# Nanobody variants against ribosomal protein bL21

The target was large ribosomal subunit protein bL21 from *Clostridium perfringens*: MYAVLTTGGKQYRVQEGDVLFVEKLNAEVDSTVELTEVLAVAKDGEIKVGAPVVEGAKVVAKVLAQGKAKKVVVFKYKRKKDYRRKNGHRQPYTKIVIEKIEA

The starting binder was this nanobody (VHH): EVKLVESGGGLVQPGGSLRLSCAASGGSFRFAWMGWYRQTPGKQRDLVADIFLTGKINYGDSVKGRFTISRDNTKNTVYLQMNSLKPEDTAVYYCARRDRIVYPDGAEDYFRWGQGTQVTVSS

This is the structural model for those sequences.
Amino acid sequence: MYAVLTTGGKQYRVQEGDVLFVEKLNAEVDSTVELTEVLAVAKDGEIKVGAPVVEGAKVVAKVLAQGKAKKVVVFKYKRKKDYRRKNGHRQPYTKIVIEKIEA
Amino acid sequence: EVKLVESGGGLVQPGGSLRLSCAASGGSFRFAWMGWYRQTPGKQRDLVADIFLTGKINYGDSVKGRFTISRDNTKNTVYLQMNSLKPEDTAVYYCARRDRIVYPDGAEDYFRWGQGTQVTVSS
Repeated sequence: MYAVLTTGGKQYRVQEGDVLFVEKLNAEVDSTVELTEVLAVAKDGEIKVGAPVVEGAKVVAKVLAQGKAKKVVVFKYKRKKDYRRKNGHRQPYTKIVIEKIEA
Repeated sequence: EVKLVESGGGLVQPGGSLRLSCAASGGSFRFAWMGWYRQTPGKQRDLVADIFLTGKINYGDSVKGRFTISRDNTKNTVYLQMNSLKPEDTAVYYCARRDRIVYPDGAEDYFRWGQGTQVTVSS
């Protein structure tokens, strides 16, 4: 069972137990958040695809940390330099773990 | 910072039982994959069992039905009950924490290992 969710302008294919570093969510550490922008859910060989979201689906996650990190893995190709700024500025993030996918 | 401390290894006769414990500190225990791996000389570490918060459990084929993994979230401890032990179960058993980190373009596994505990099954 997996879900495709969107948060912070990025898509993630997640399963229960997965850890994500997402764009900052306004939630306390140790609180639970519900992510309802679910684009697809796959369960028991069947996939539901949203138009644009799967109605009634949500991903329940636990907030593990709020932070800023320059070493959070960023999308880029290993063979070429990225001209995006890599200055000392840290990007805010929220570390979450996927507790449950409800569909 | 995660620290893992194994205990409960030792020498046991074939057909006997042992219970391994792994105490975890330095992080949120409940929301990690916790498991046991074992290694014999000259071979890679093999999954014995792992367990997640939701109760999802995986076992290696050679131990299924004989070993039981469990967790105690109040003690931040993972257990491996090993029954019907055989000489081929002789190995160093490692406690491990596995974090599967998902990015938009893929996923990576990060392991933290304990120092290991020797289990020897011999008459």

The site lay mostly on target strands. The binder's CDR3 ran along target K10–F21, making backbone hydrogen bonds to V19, while CDR1 reached target K62, V97 and E99, and CDR2 sat near target G17. Numbering is sequential along each chain and follows no antibody scheme.

All structures and effects here were computed by predicting the complex and scoring its interface, and none was measured. Each trial modified the incumbent, meaning the best design so far.

## Trial 1: F52→P/Y110→F

F52 in CDR2 rested against target G17, while Y110 in CDR3 had no consistent partner. The modelled interaction was about unchanged, so the incumbent stayed. Neither new residue engaged the target. The pose shifted, with binder L53 reaching target E16 and binder I101 leaving target V19, changes that may have offset each other.

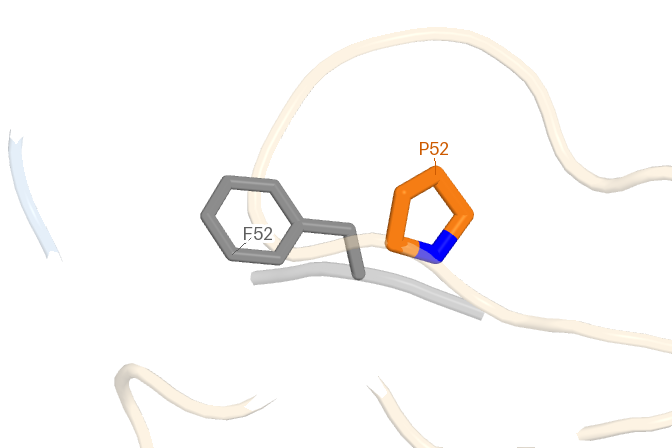
F52→P is shown with the old binder overlaid on the new pose, old side chain gray and new orange, with no target residue (blue in other close-ups) near enough to draw. Only one of the repeated predictions is pictured each time, with dashes for its possible hydrogen bonds; the discussion ignores those that don't recur across predictions.

## Trial 2: F52→G/R100→I

F52 touched target G17. R100 in CDR3 formed a salt bridge with target D18 and a backbone hydrogen bond with V19. The modelled interaction became far weaker, and the pair was dropped. The variant could not be placed reliably. Losing the charge pair was a plausible cause, though glycine may also have loosened CDR2.

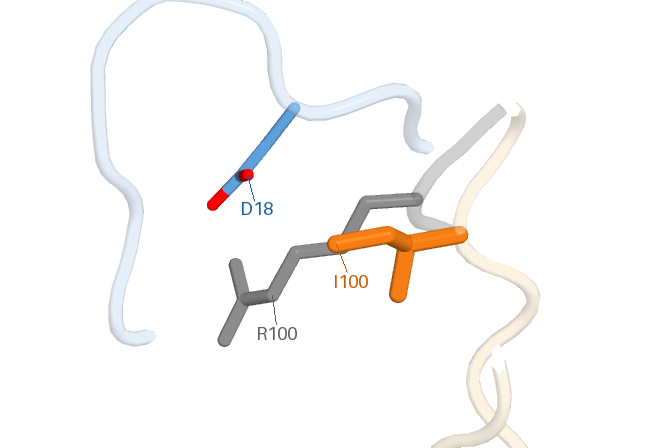
R100→I is overlaid on the incumbent's pose beside target D18.

## Trial 3: D105→T

D105 in CDR3 only grazed target F75. Modelled strength held level, and the swap was not kept. Threonine found no lasting contact, suggesting that this position contributed little.

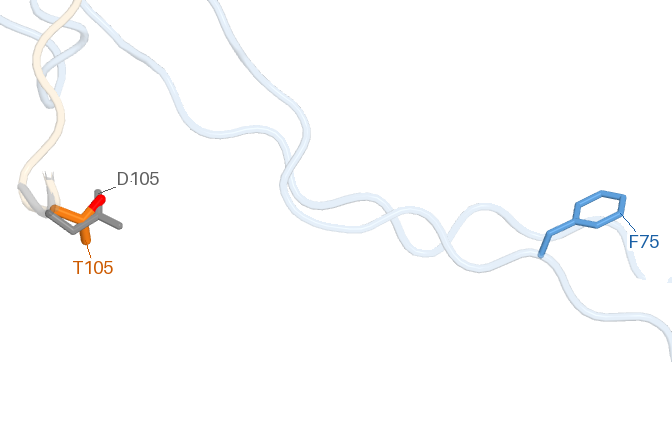
D105→T is shown near target F75.

## Trial 4: S28→V

S28 in CDR1 had a marginal contact with target L64. The swap made no real difference to the modelled interaction, so serine stayed. Although the pose moved, valine found no steady partner for its extra hydrophobic surface.

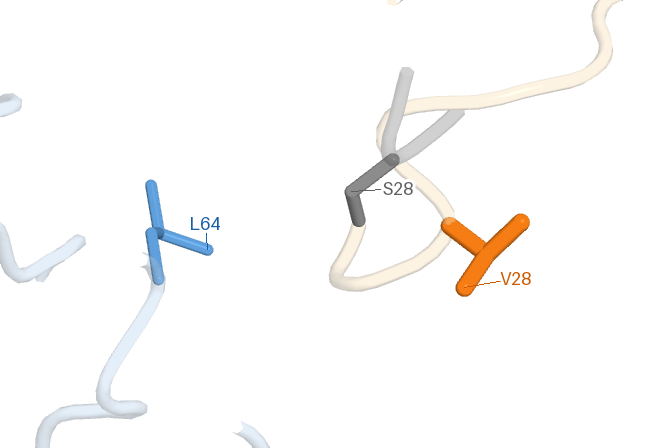
S28→V appears with target L64.

## Trial 5: F52→T/R100→W

F52 lay against target G17, and R100 held target D18 and V19. This pair greatly weakened the modelled interaction and was discarded. No dependable pose emerged. Tryptophan offers bulk but no positive charge, probably a poor trade opposite an aspartate, although the CDR2 swap could have contributed.

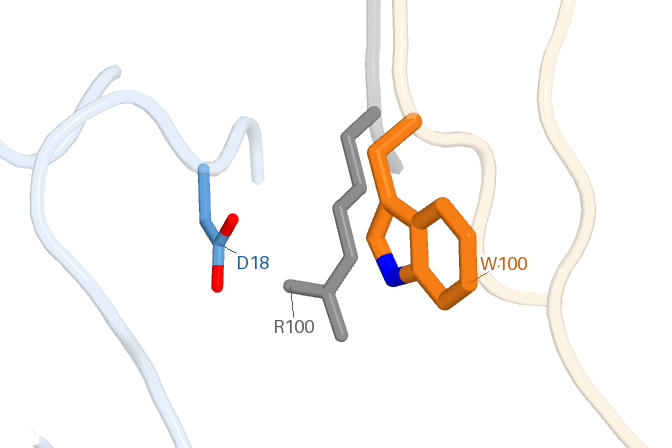
R100→W is superimposed on the incumbent's pose, with target D18.

## Trial 6: Y103→W/D105→F

In CDR3, Y103 brushed target Y12 and D105 brushed target F75. The modelled interaction stayed much the same, leaving the incumbent in place. W103 settled against target F21, while F105 made no stable contact. An added aromatic contact was evidently not enough to improve this variant.

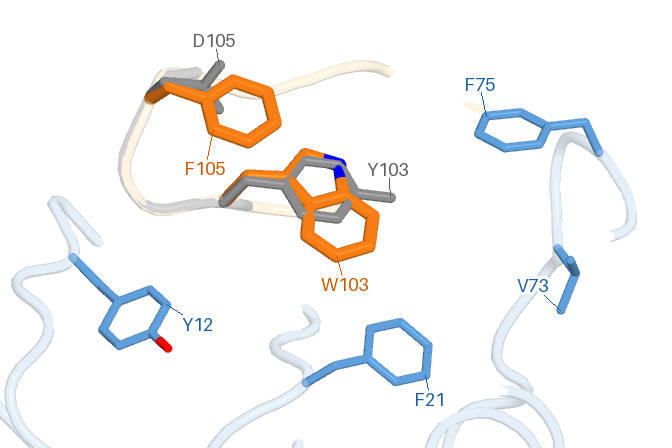
Y103→W/D105→F is drawn among target Y12, F21, V73 and F75.

## Trial 7: S28→N/F31→Y

In CDR1, S28 skimmed target L64, and F31 covered target K62, V97 and E99. The modelled interaction got stronger, and this variant became the incumbent. Y31 lay across target K62, L64 and V97, N28 had no regular partner, and binder I101 lost its contact with target V19. Tyrosine seemed the likelier contributor, since a ring with a polar tip suits a mixed aliphatic and charged patch, but neither swap was tested alone.

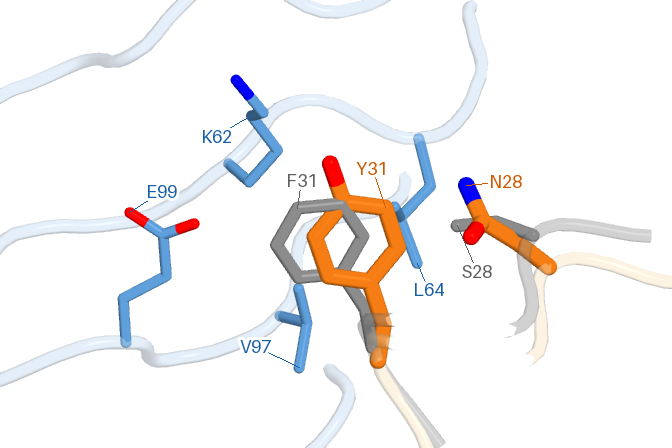
S28→N/F31→Y is shown with target K62, L64, V97 and E99.

## Trial 8: K56→N

K56 in CDR2 had no persistent contact with the target. Replacing it strengthened the modelled interaction, and N56 was carried forward. Asparagine hydrogen bonded to target E16. Lysine's charge might look the better match for a glutamate, but the shorter amide probably placed a donor more precisely.

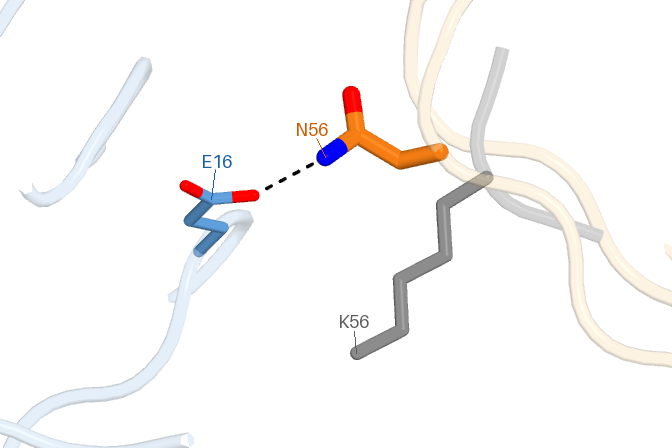
K56→N appears beside target E16.

## Trial 9: Y31→T/R100→Y

Y31 covered target K62, L64 and V97, while R100 engaged target D18 and V19. The result was a far weaker modelled interaction, and the incumbent stood. With no trustworthy pose, the cause could only be inferred: the CDR1 ring and the CDR3 charge had gone together.

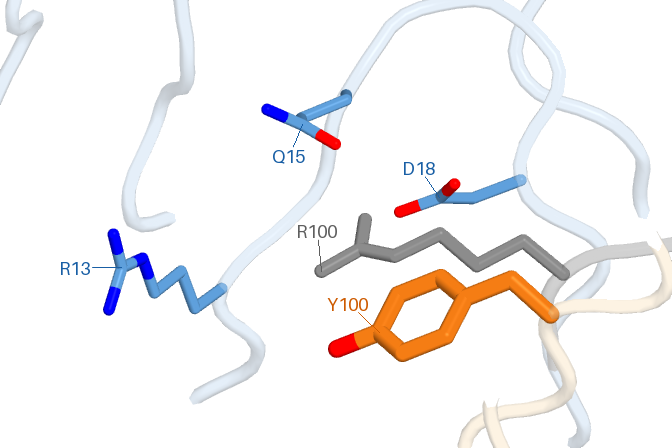
R100→Y is drawn with target R13, Q15 and D18.

## Trial 10: Y31→T/R100→K

These swaps replaced the ring over target K62, L64 and V97 and the arginine paired with target D18. Modelled strength fell sharply, and neither was kept. The binder's placement was uncertain. Retaining a positive charge did not rescue the pair, so arginine's shape, the ring at 31, or both probably mattered.

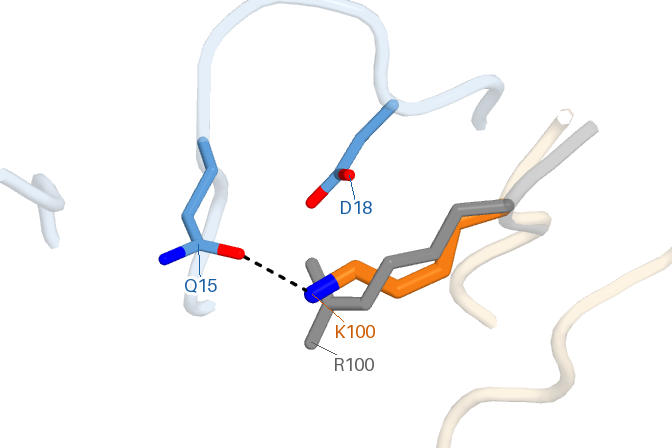
R100→K is shown near target Q15 and D18.

## Trial 11: F52→W/R100→Y

By now F52 contacted target E16, G17, V97 and E99, and R100 still bridged to target D18. The modelled interaction was much weaker, so the variant was set aside. It had no convincing pose. Tyrosine could not supply the salt bridge, and tryptophan may have crowded the CDR2 contact.

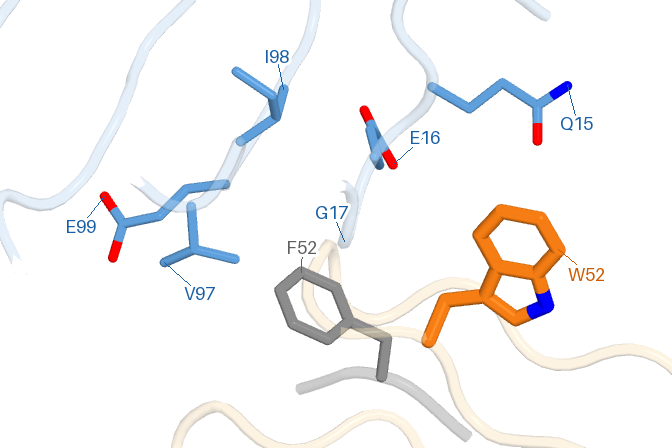
F52→W is overlaid on the incumbent's pose amid target Q15–G17 and V97–E99.

## Trial 12: Y31→N/N56→Y

Y31 spanned target K62, L64 and V97, and N56 hydrogen bonded to target E16. A large loss of modelled strength followed, and the incumbent remained. N31 reached only target V97, while Y56 leaned on target E16 without the hydrogen bond. Reduced packing and the missing bond could each have contributed.

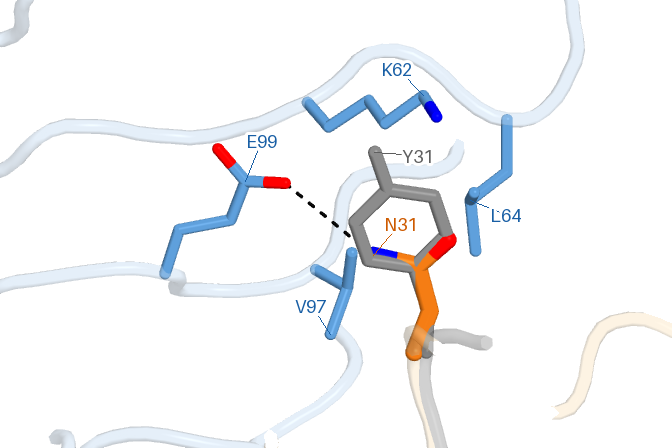
Y31→N appears with target K62, L64, V97 and E99.

## Trial 13: F52→S/V102→M

F52 touched target E16, G17, V97 and E99. V102 in CDR3 nestled among target Y12, D18 and L20, its backbone hydrogen bonded to V19. The modelled interaction weakened drastically, and the pair was rejected. No reliable pose was found. Serine removed a ring, and methionine may have been too long for the space that valine filled.

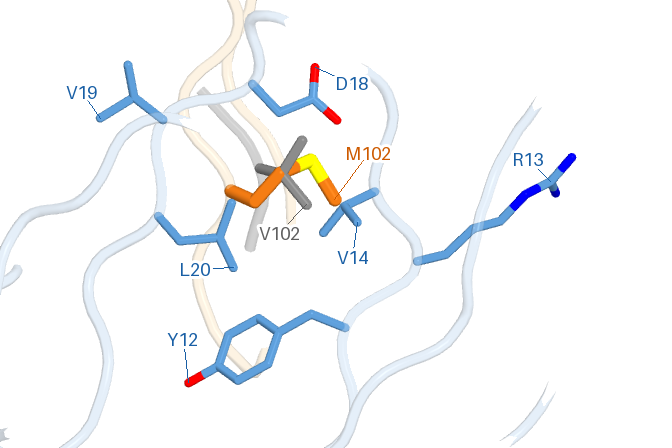
V102→M is drawn among target Y12–V14 and D18–L20.

## Trial 14: D105→E

D105 had no steady partner in this incumbent. Lengthening it left the modelled interaction essentially as it was, and aspartate was retained. Glutamate also went unpaired, consistent with a peripheral position.

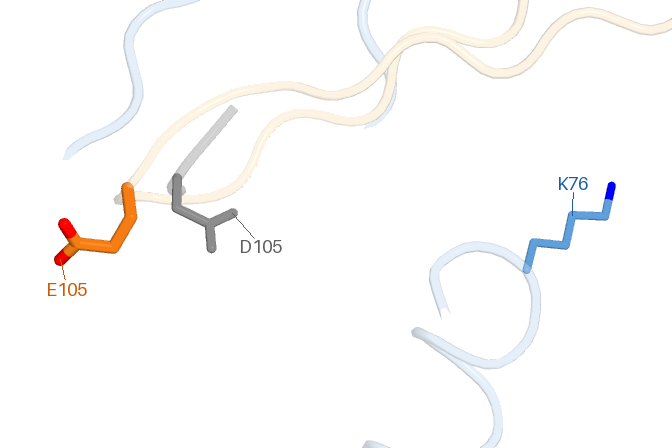
D105→E is shown near target K76.

## Trial 15: N56→Y/V102→M

N56 bonded to target E16, while V102 sat against target Y12, D18 and L20. The modelled interaction came out far weaker, and both swaps were dropped. The pose was too uncertain to interpret. Each swap had appeared in another much poorer variant, but neither was isolated, so both remained suspects.

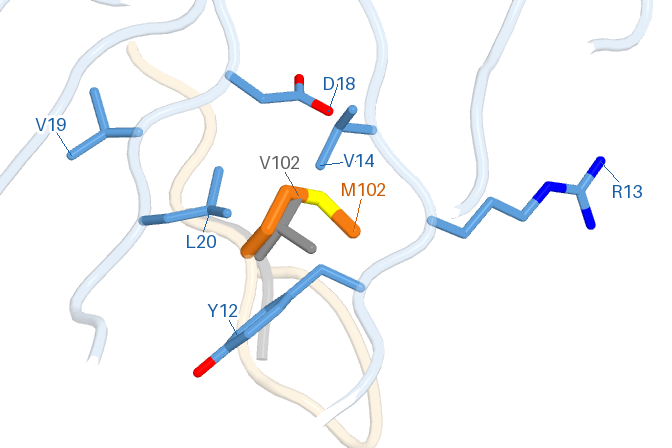
V102→M appears with target Y12–V14 and D18–L20.

## Trial 16: D99→E/Y103→S

Binder D99 in CDR3 made no lasting contact, and Y103 only grazed target Y12. The modelled interaction grew stronger, giving a new incumbent. Binder E99 lay against target V19 and formed a salt bridge with target K95, while S103 stayed at the fringe of target Y12. Binder I101 regained target V19, and binder W33 lost a hydrogen bond to the backbone of target E16. Glutamate's extra methylene probably brought its charge within reach of the lysine, though serine may have helped too.

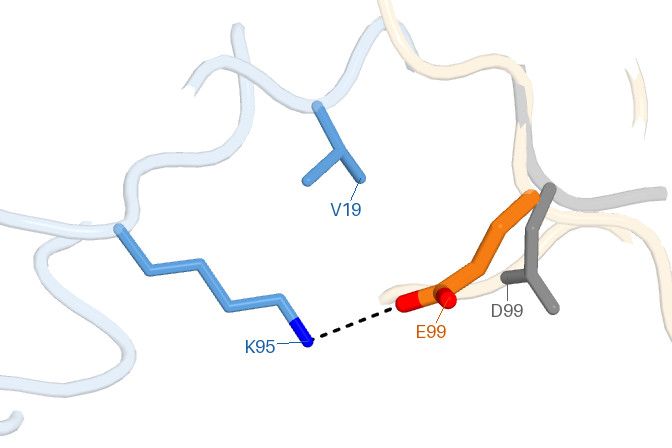
D99→E is shown with target V19 and K95.

## Trial 17: N56→S/S103→R

N56 hydrogen bonded to target E16, and S103 lightly touched target Y12. Together the swaps weakened the modelled interaction and were not adopted. S56 kept the bond to target E16, binder T54 added another, and R103 brushed target Y12 and F21. These contacts did not explain the decline.

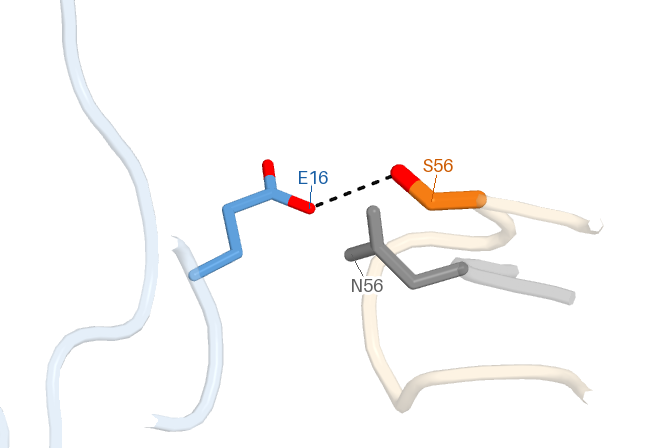
N56→S is drawn beside target E16.

## Trial 18: F52→L/N56→K

F52 rested on target E16, G17 and V97, and N56 bonded to the same E16. The modelled interaction became much weaker, so the incumbent held. Neither replacement kept a steady contact. Restoring lysine reversed trial 8, and losing the ring's packing probably added to the cost.

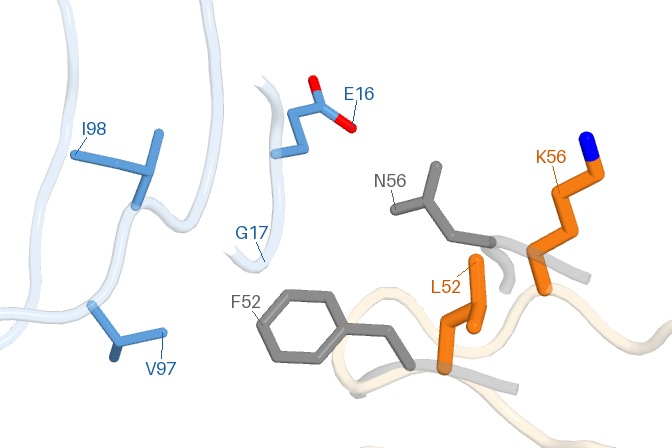
F52→L/N56→K appears with target E16, G17, V97 and I98.

## The best design and what the predictions favored

The best design came from trial 16 and carried S28→N/F31→Y/K56→N/D99→E/Y103→S. Its modelled interaction was far stronger than the starting binder's, with moderate confidence in the predicted interface.

Its sequence was: EVKLVESGGGLVQPGGSLRLSCAASGGNFRYAWMGWYRQTPGKQRDLVADIFLTGNINYGDSVKGRFTISRDNTKNTVYLQMNSLKPEDTAVYYCARRERIVSPDGAEDYFRWGQGTQVTVSS

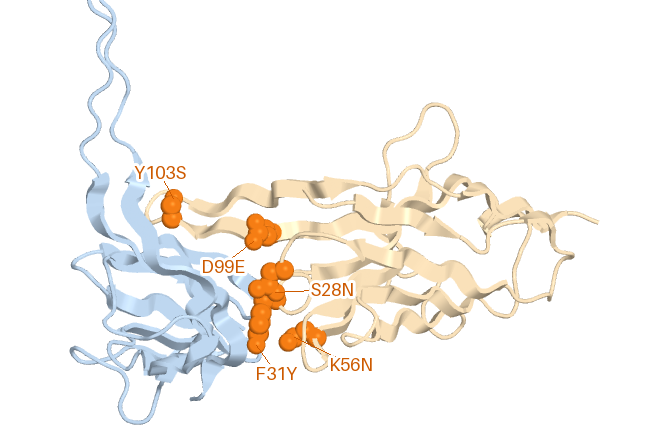
The whole final complex is shown with the target pale blue, the binder pale orange and side chains that differ from the start as orange spheres.

The predictions favored a CDR3 paired with the backbone of target V19 through binder R100 and V102. Along that stretch they favored glutamate at 99 for target K95, arginine at 100 for target D18, and compact valine at 102 against target Y12 and L20. Binder I101 and P104 added nonpolar packing but were never varied.

Outside CDR3, they favored an aromatic ring at binder 31 over target K62, L64 and V97, and a short hydrogen bond donor at 56 for target E16. Asparagine there was the only gain isolated by a single swap. Phenylalanine at 52 seemed dispensable at first, but looked worth keeping once its contacts had broadened.

The predictions disfavored every variant that replaced binder R100, lengthened V102, shrank Y31 or replaced N56, although each carried a second swap that could have shared the cost. Swaps at binder 105, and valine at 28, brought no predicted benefit.